# A nanobody on the face of a cold-shock domain

The surface this nanobody covers is an aromatic patch on the target's β-sheet, bordered by loops and several basic side chains. The target is a cold-shock domain (CSD)-containing protein, from a family known for binding single-stranded nucleic acids.

Target sequence: MARTEGTVKWFNDEKGYGFITPDDGSPDLFVHFRAINGSGFKALKEGQRVEFEIEGGTKGPQATNVTPI

Starting nanobody: QVQLQESGGGLVQAGGSLRLSCAASGSIDGIIFEGWYRQAPGKEREFVAGIDSDGDTTYADSVKGRFTISRDNAKNTVYLQMNSLKPEDTAVYYCAVFAAEDDDDDDDDGLVDIYWGQGTQVTVSS

Predicted complex (target, then binder):
Amino acid sequence: MARTEGTVKWFNDEKGYGFITPDDGSPDLFVHFRAINGSGFKALKEGQRVEFEIEGGTKGPQATNVTPI
Amino acid sequence: QVQLQESGGGLVQAGGSLRLSCAASGSIDGIIFEGWYRQAPGKEREFVAGIDSDGDTTYADSVKGRFTISRDNAKNTVYLQMNSLKPEDTAVYYCAVFAAEDDDDDDDDGLVDIYWGQGTQVTVSS
Repeated sequence: MARTEGTVKWFNDEKGYGFITPDDGSPDLFVHFRAINGSGFKALKEGQRVEFEIEGGTKGPQATNVTPI
Repeated sequence: QVQLQESGGGLVQAGGSLRLSCAASGSIDGIIFEGWYRQAPGKEREFVAGIDSDGDTTYADSVKGRFTISRDNAKNTVYLQMNSLKPEDTAVYYCAVFAAEDDDDDDDDGLVDIYWGQGTQVTVSS
């Protein structure tokens, strides 16, 4: 599955979700904290650069395998 | 079983307005976000607008300032008011509810459940 780069549009660390704007102009994409790679408290910040995969199946569209870069 | 039912679609002239409704039957535990998506032929389903339980709203840049999402908790209904419609808004509009329940097994890839309506067609003629 191809990795896509983008920028966090916003993320609410108390609610545990937000949206990512992909670099290629494709639609804004929902991201849940459980899809963020790493350990401990998983959160993102507005403007943060990320690499991710786009789920296109029955649970799509949403970002998965999200890594800050 | 939970079902989401959209209504309010139709044919409208450019510059016109429509109001979409999404009524839920049944109950969904763990709702975190509710919203509207749209899909035009040959294109990806794209996010349009969303609202959470606190009333915080998010809009795609292409609709911001023209569309307004709202929720009537007493009716368990989410609305999308669409003003200043353009031919580019032509699509099937889907109601969506995002839910994260604590009953997931170990095979969860970090994705939440999304419940979809059947869709309502909006056609904007020039």

Residues are numbered sequentially along each chain, not by an antibody scheme. The target's aromatic patch comprises W10, Y17, F19 and F30. The binder's CDR1 lies against it, CDR2 brings aspartates to target K15, and CDR3 runs along the target's stretch from K59 to Q62.

All structures and outcomes here are computer predictions, not measurements. Each mutant is built on and compared with the reference, the best design so far. Changes always refer to binder residues.

## CDR3 along the target's K59 loop

Let's talk about L111→A. It is predicted to help binding. The CDR3 leucine packs against target E55, K59 and Q62, whereas alanine keeps only Q62 and makes a backbone hydrogen bond to target R34. Binder I32 also reaches target H32, although CDR2 loses hydrogen bonds to target K9 and W10. A smaller side chain may let the loop settle more comfortably. This mutant becomes the reference.

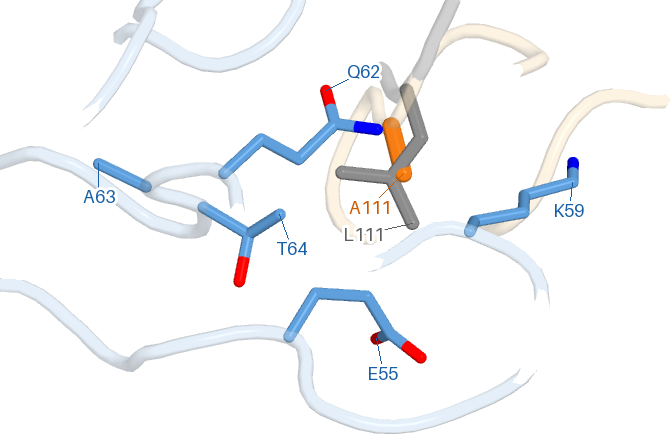
L111→A near target E55, K59 and Q62, with the old side chain gray, the new one orange and target residues blue. Throughout, dashed lines are the polar contacts of just the one model drawn; the discussion ignores those that don't recur across predictions.

Engineered into the reference, I114→F greatly loosens predicted binding. Isoleucine rests on target K59 and G60. The phenyl ring extends to target P61 as well, but binder W116 loses its own contact with that proline. The ring seems to crowd a spot the framework already fills, and I114 stays.

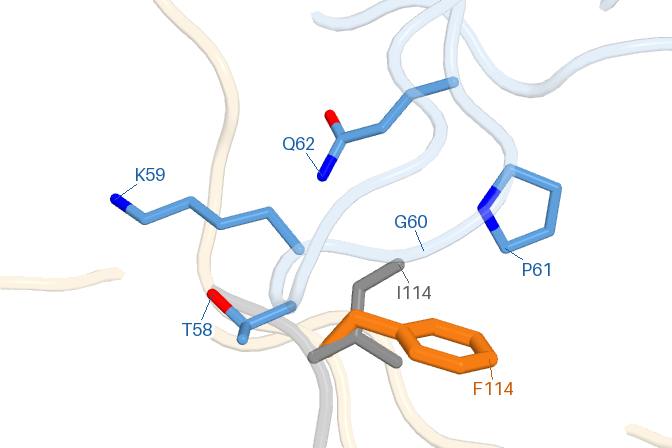
I114→F beside the target's stretch from T58 to Q62.

The modelled interface after D113→Y is plausibly less stable. Aspartate forms a salt bridge with target K59, while tyrosine only packs against it, and binder A111 loses its hydrogen bond to target R34. Trading a complementary charge for a bulky ring may unsettle the loop. The change is dropped.

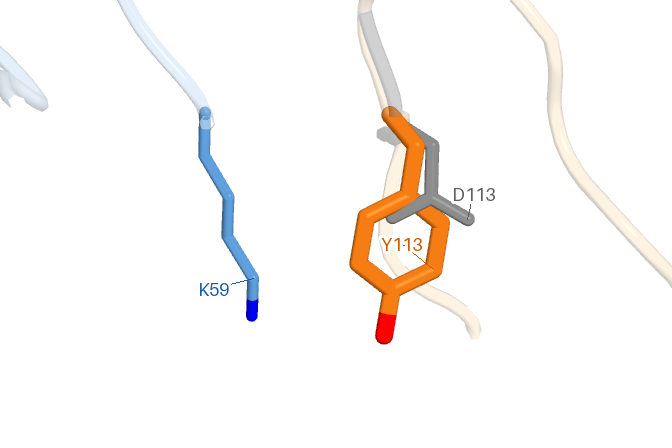
D113→Y next to target K59.

Per the model, A111→V probably impairs recognition of the target. Valine restores the leucine's packing on target E55 and K59, and gives up the backbone bond to R34. Both larger side chains fare worse than alanine despite touching more of the target, which suggests that room is limited here. Alanine remains.

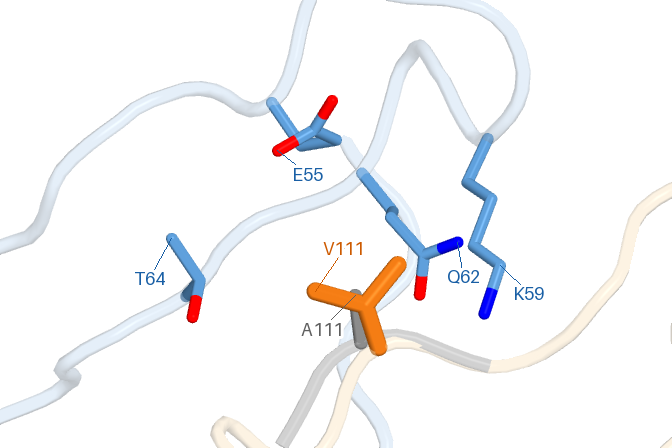
A111→V among target E55, K59, Q62 and T64.

## Around the edge of the aromatic patch

Judged against the reference, the A100→L mutant's predicted hold is neither firmer nor looser. This CDR3 alanine only grazes target R34, and leucine packs against it. Meanwhile binder A111 loses its bond to R34 and binder I32 leaves target F30, so gains and losses may cancel. The reference stands.

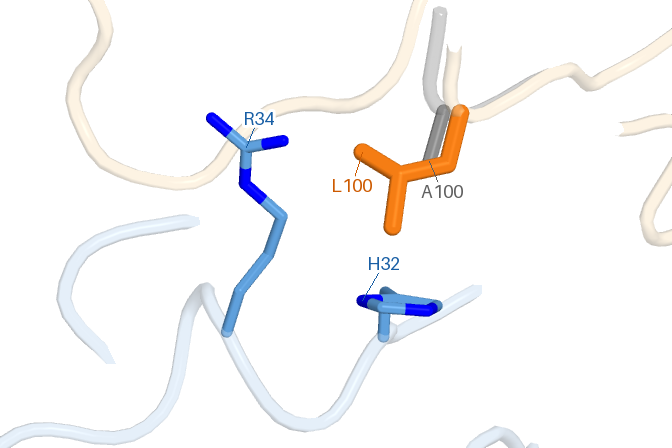
A100→L near target H32 and R34.

Upon D54→S, the complex is expected to form about as readily. In CDR2, a salt bridge to target K15 becomes a hydrogen bond. Binder D52 and D56 lie near the same lysine, which may make this charge dispensable. The change is not adopted.

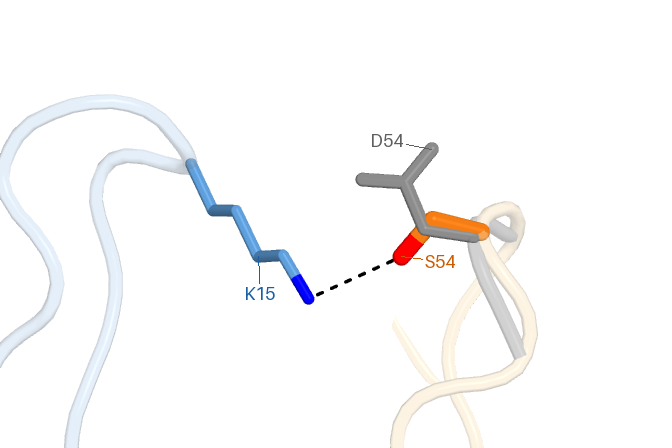
D54→S beside target K15.

Now let's talk about F98→L with D109→G, both in CDR3. Together they help predicted binding. Leucine packs on target F30, as phenylalanine does. Glycine gives up packing on target T64 but keeps a backbone hydrogen bond with N65, and it removes an acid from beside the target's acidic E55. Relief of that repulsion is a reasonable explanation, but neither change is tested alone, so the credit cannot be assigned. Both enter the reference.

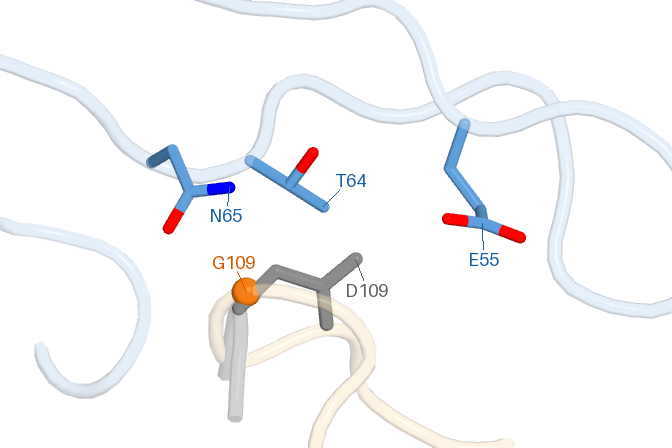
D109→G near target E55, T64 and N65.

## CDR1 on the aromatic patch, and CDR3 alongside

Introduced into the reference, F33→L tightens binding in the model. This CDR1 phenylalanine touches target Y17, F19 and F30, while leucine touches only Y17 and F30. The contacts alone do not explain the gain, though an aliphatic side chain may fit among the target's rings more easily than another rigid ring. L33 is carried forward.

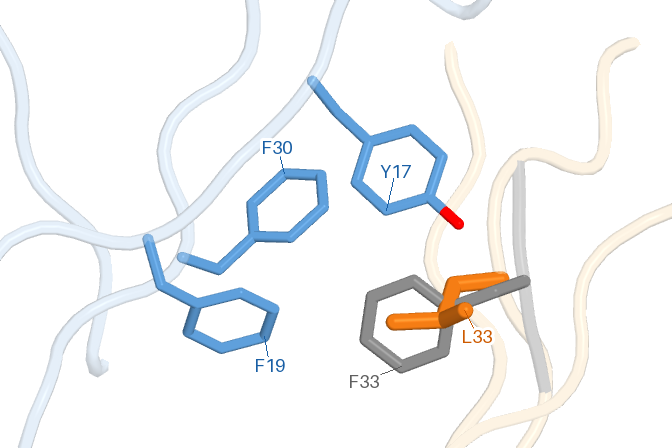
F33→L against target Y17, F19 and F30.

After A111→G, the computed interface is plausibly as stable as before. In the current reference, alanine packs on target K59 and Q62, and glycine hardly reaches either. The methyl group evidently contributes little, consistent with a position where being small matters most. Alanine is retained.

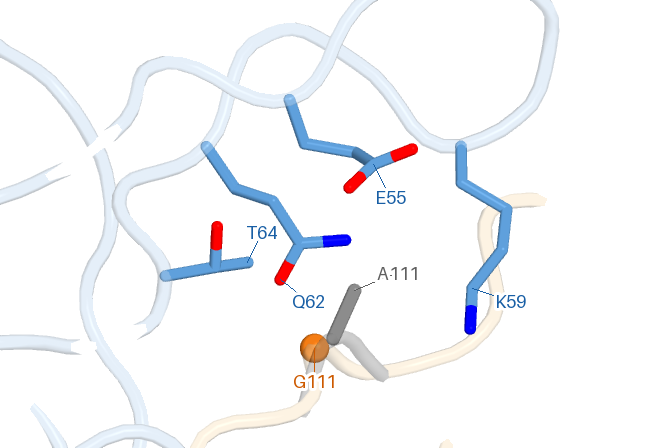
A111→G with target E55, K59, Q62 and T64.

According to the model, L33→M probably leaves recognition intact. Methionine keeps leucine's contacts with target Y17 and F30 and regains F19. Since it matches leucine while touching the same residues as phenylalanine, shape and flexibility appear to matter more than reaching F19. Leucine stays.

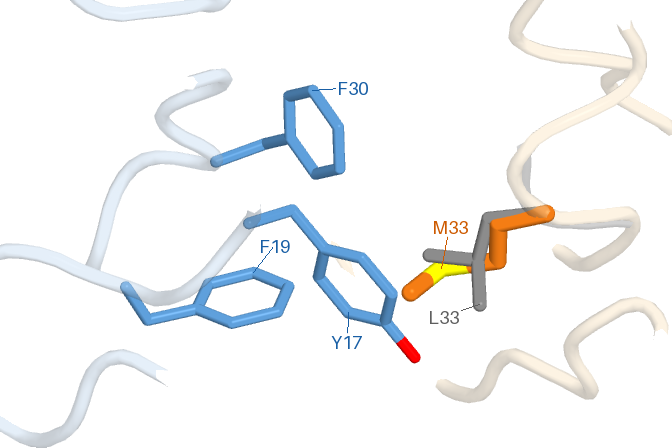
L33→M over target Y17, F19 and F30.

Compared with the reference, the I114→R mutant has a far looser predicted hold. Arginine trades isoleucine's packing on target K59 and G60 for a salt bridge to E55, a hydrogen bond to the G60 backbone and contact with Q62. However, binder Y37 comes off target P61, and binder A111 loses K59 and Q62. As with phenylalanine, a larger side chain seems to displace its neighbors, and the change is discarded.

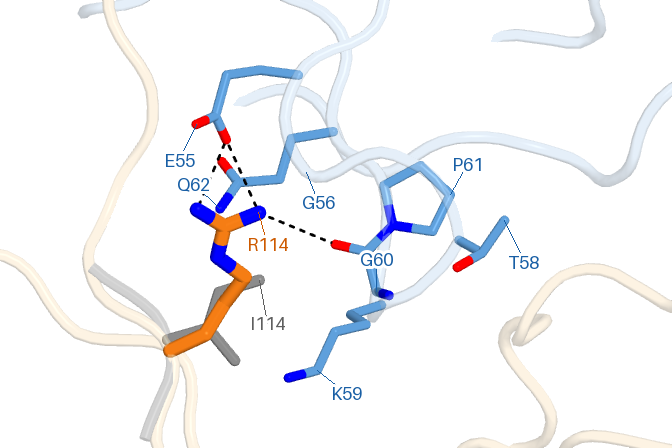
I114→R with target E55 and the stretch from T58 to Q62.

Upon L33→R, the complex is predicted to form far less readily. Leucine sits on target Y17 and F30, but the arginine mutant has no reliable modelled arrangement, so its contacts cannot be described. Burying a charge in this hydrophobic contact is a likely cost. The reference keeps leucine.

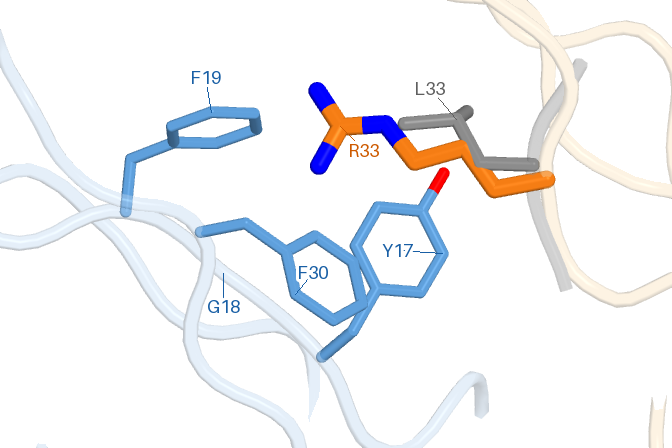
L33→R laid onto the reference's pose, near target Y17, F19 and F30.

## The aspartates of CDR2 and CDR3

Let's turn to D108→G. It makes no real difference to predicted binding. This CDR3 aspartate pairs with target K42, whereas glycine merely brushes that region. A peripheral salt bridge may be worth little, because water solvates both charges well when they are apart. The reference is unchanged.

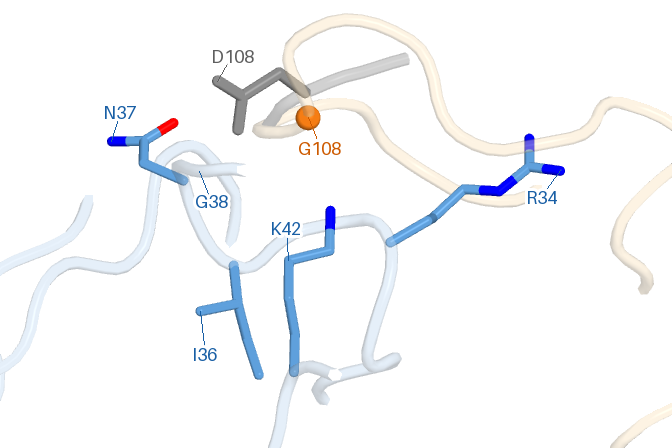
D108→G near target R34, N37 and K42.

Built into the reference together, D52→L and D105→Y loosen predicted binding. In CDR2, leucine keeps the packing on target Y17 but loses aspartate's hydrogen bond to it and the salt bridge to K15. In CDR3, position 105 goes from skimming target R34 to having no persistent contact. Binder L33 also loses target Y17, and new CDR3 salt bridges to target R34 and K59 do not compensate. The loss of D52 is the likelier cause, though the pairing prevents certainty. Neither change is kept.

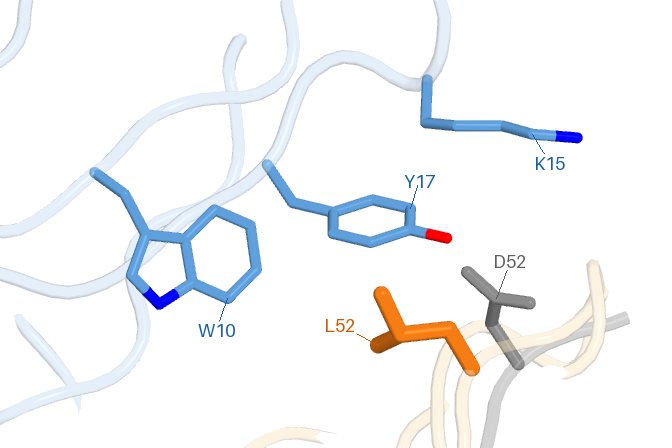
D52→L beside target W10, K15 and Y17.

With D54→Y and D113→Q, the modelled interface is plausibly about as stable. Both salt bridges disappear: tyrosine packs on target K15, and glutamine scarcely meets target K59. Binder D108 now pairs with K59 and may cover the loss. The earlier penalty for tyrosine at 113 may therefore reflect bulk as well as charge. The pair is not adopted.

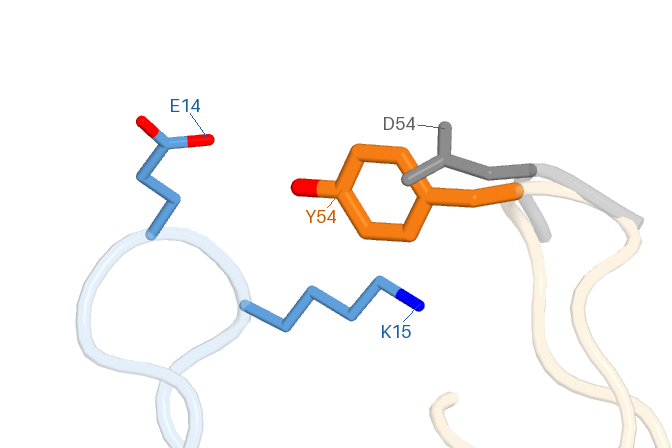
D54→Y near target E14 and K15.

Per the model, D54→E probably leaves recognition as it is. The longer acid preserves the salt bridge to target K15. Alongside the serine mutant, this points to a tolerant position, and aspartate stays.

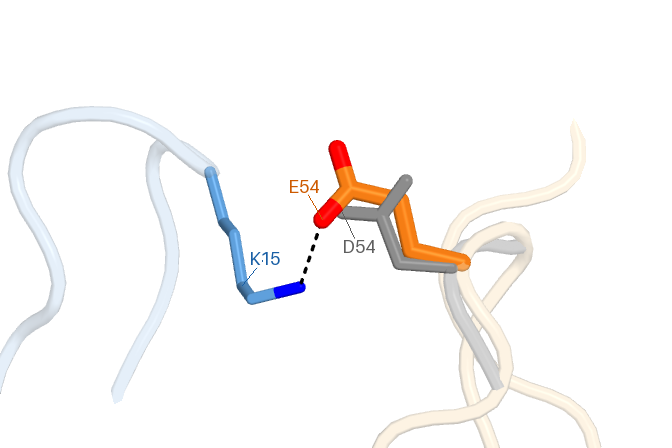
D54→E next to target K15.

## What this surface asks of a binder

The best design carries F33→L, F98→L, D109→G and L111→A, and is predicted to bind far better than the start, with a confidently modelled interface.

Final nanobody: QVQLQESGGGLVQAGGSLRLSCAASGSIDGIILEGWYRQAPGKEREFVAGIDSDGDTTYADSVKGRFTISRDNAKNTVYLQMNSLKPEDTAVYYCAVLAAEDDDDDDDGGAVDIYWGQGTQVTVSS

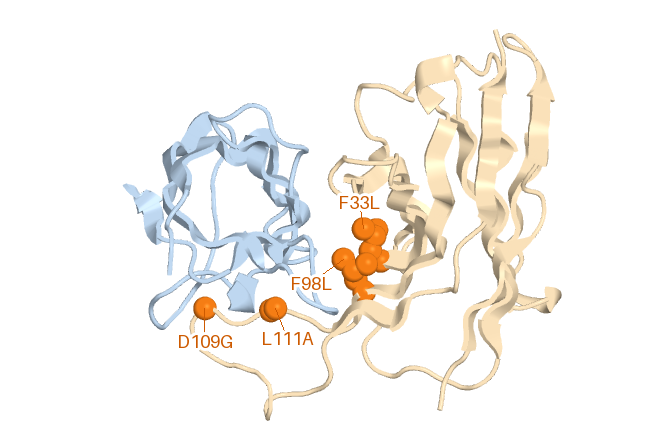
The final complex, with the target pale blue, the binder pale orange and side chains that differ from the start as orange spheres.

The predictions favor a hydrophobic center, with binder I32, L33, F47, L98 and V112 covering the target's aromatic patch. Position 33 does best with leucine or methionine. Along the target's K59 loop, they favor alanine or glycine at 111 and isoleucine at 114, leaving binder Y37 and W116 on target P61.

At the rim, they favor keeping binder D52 by target K15 and Y17, and glycine at 109 with leucine at 98, although the evidence for these comes from paired changes. Binder positions 54, 100 and 108 tolerate the substitutions tried. The predictions argue against arginine at 33, tyrosine at 113, and extra bulk at 111 or 114, even when the larger side chain makes new contacts of its own.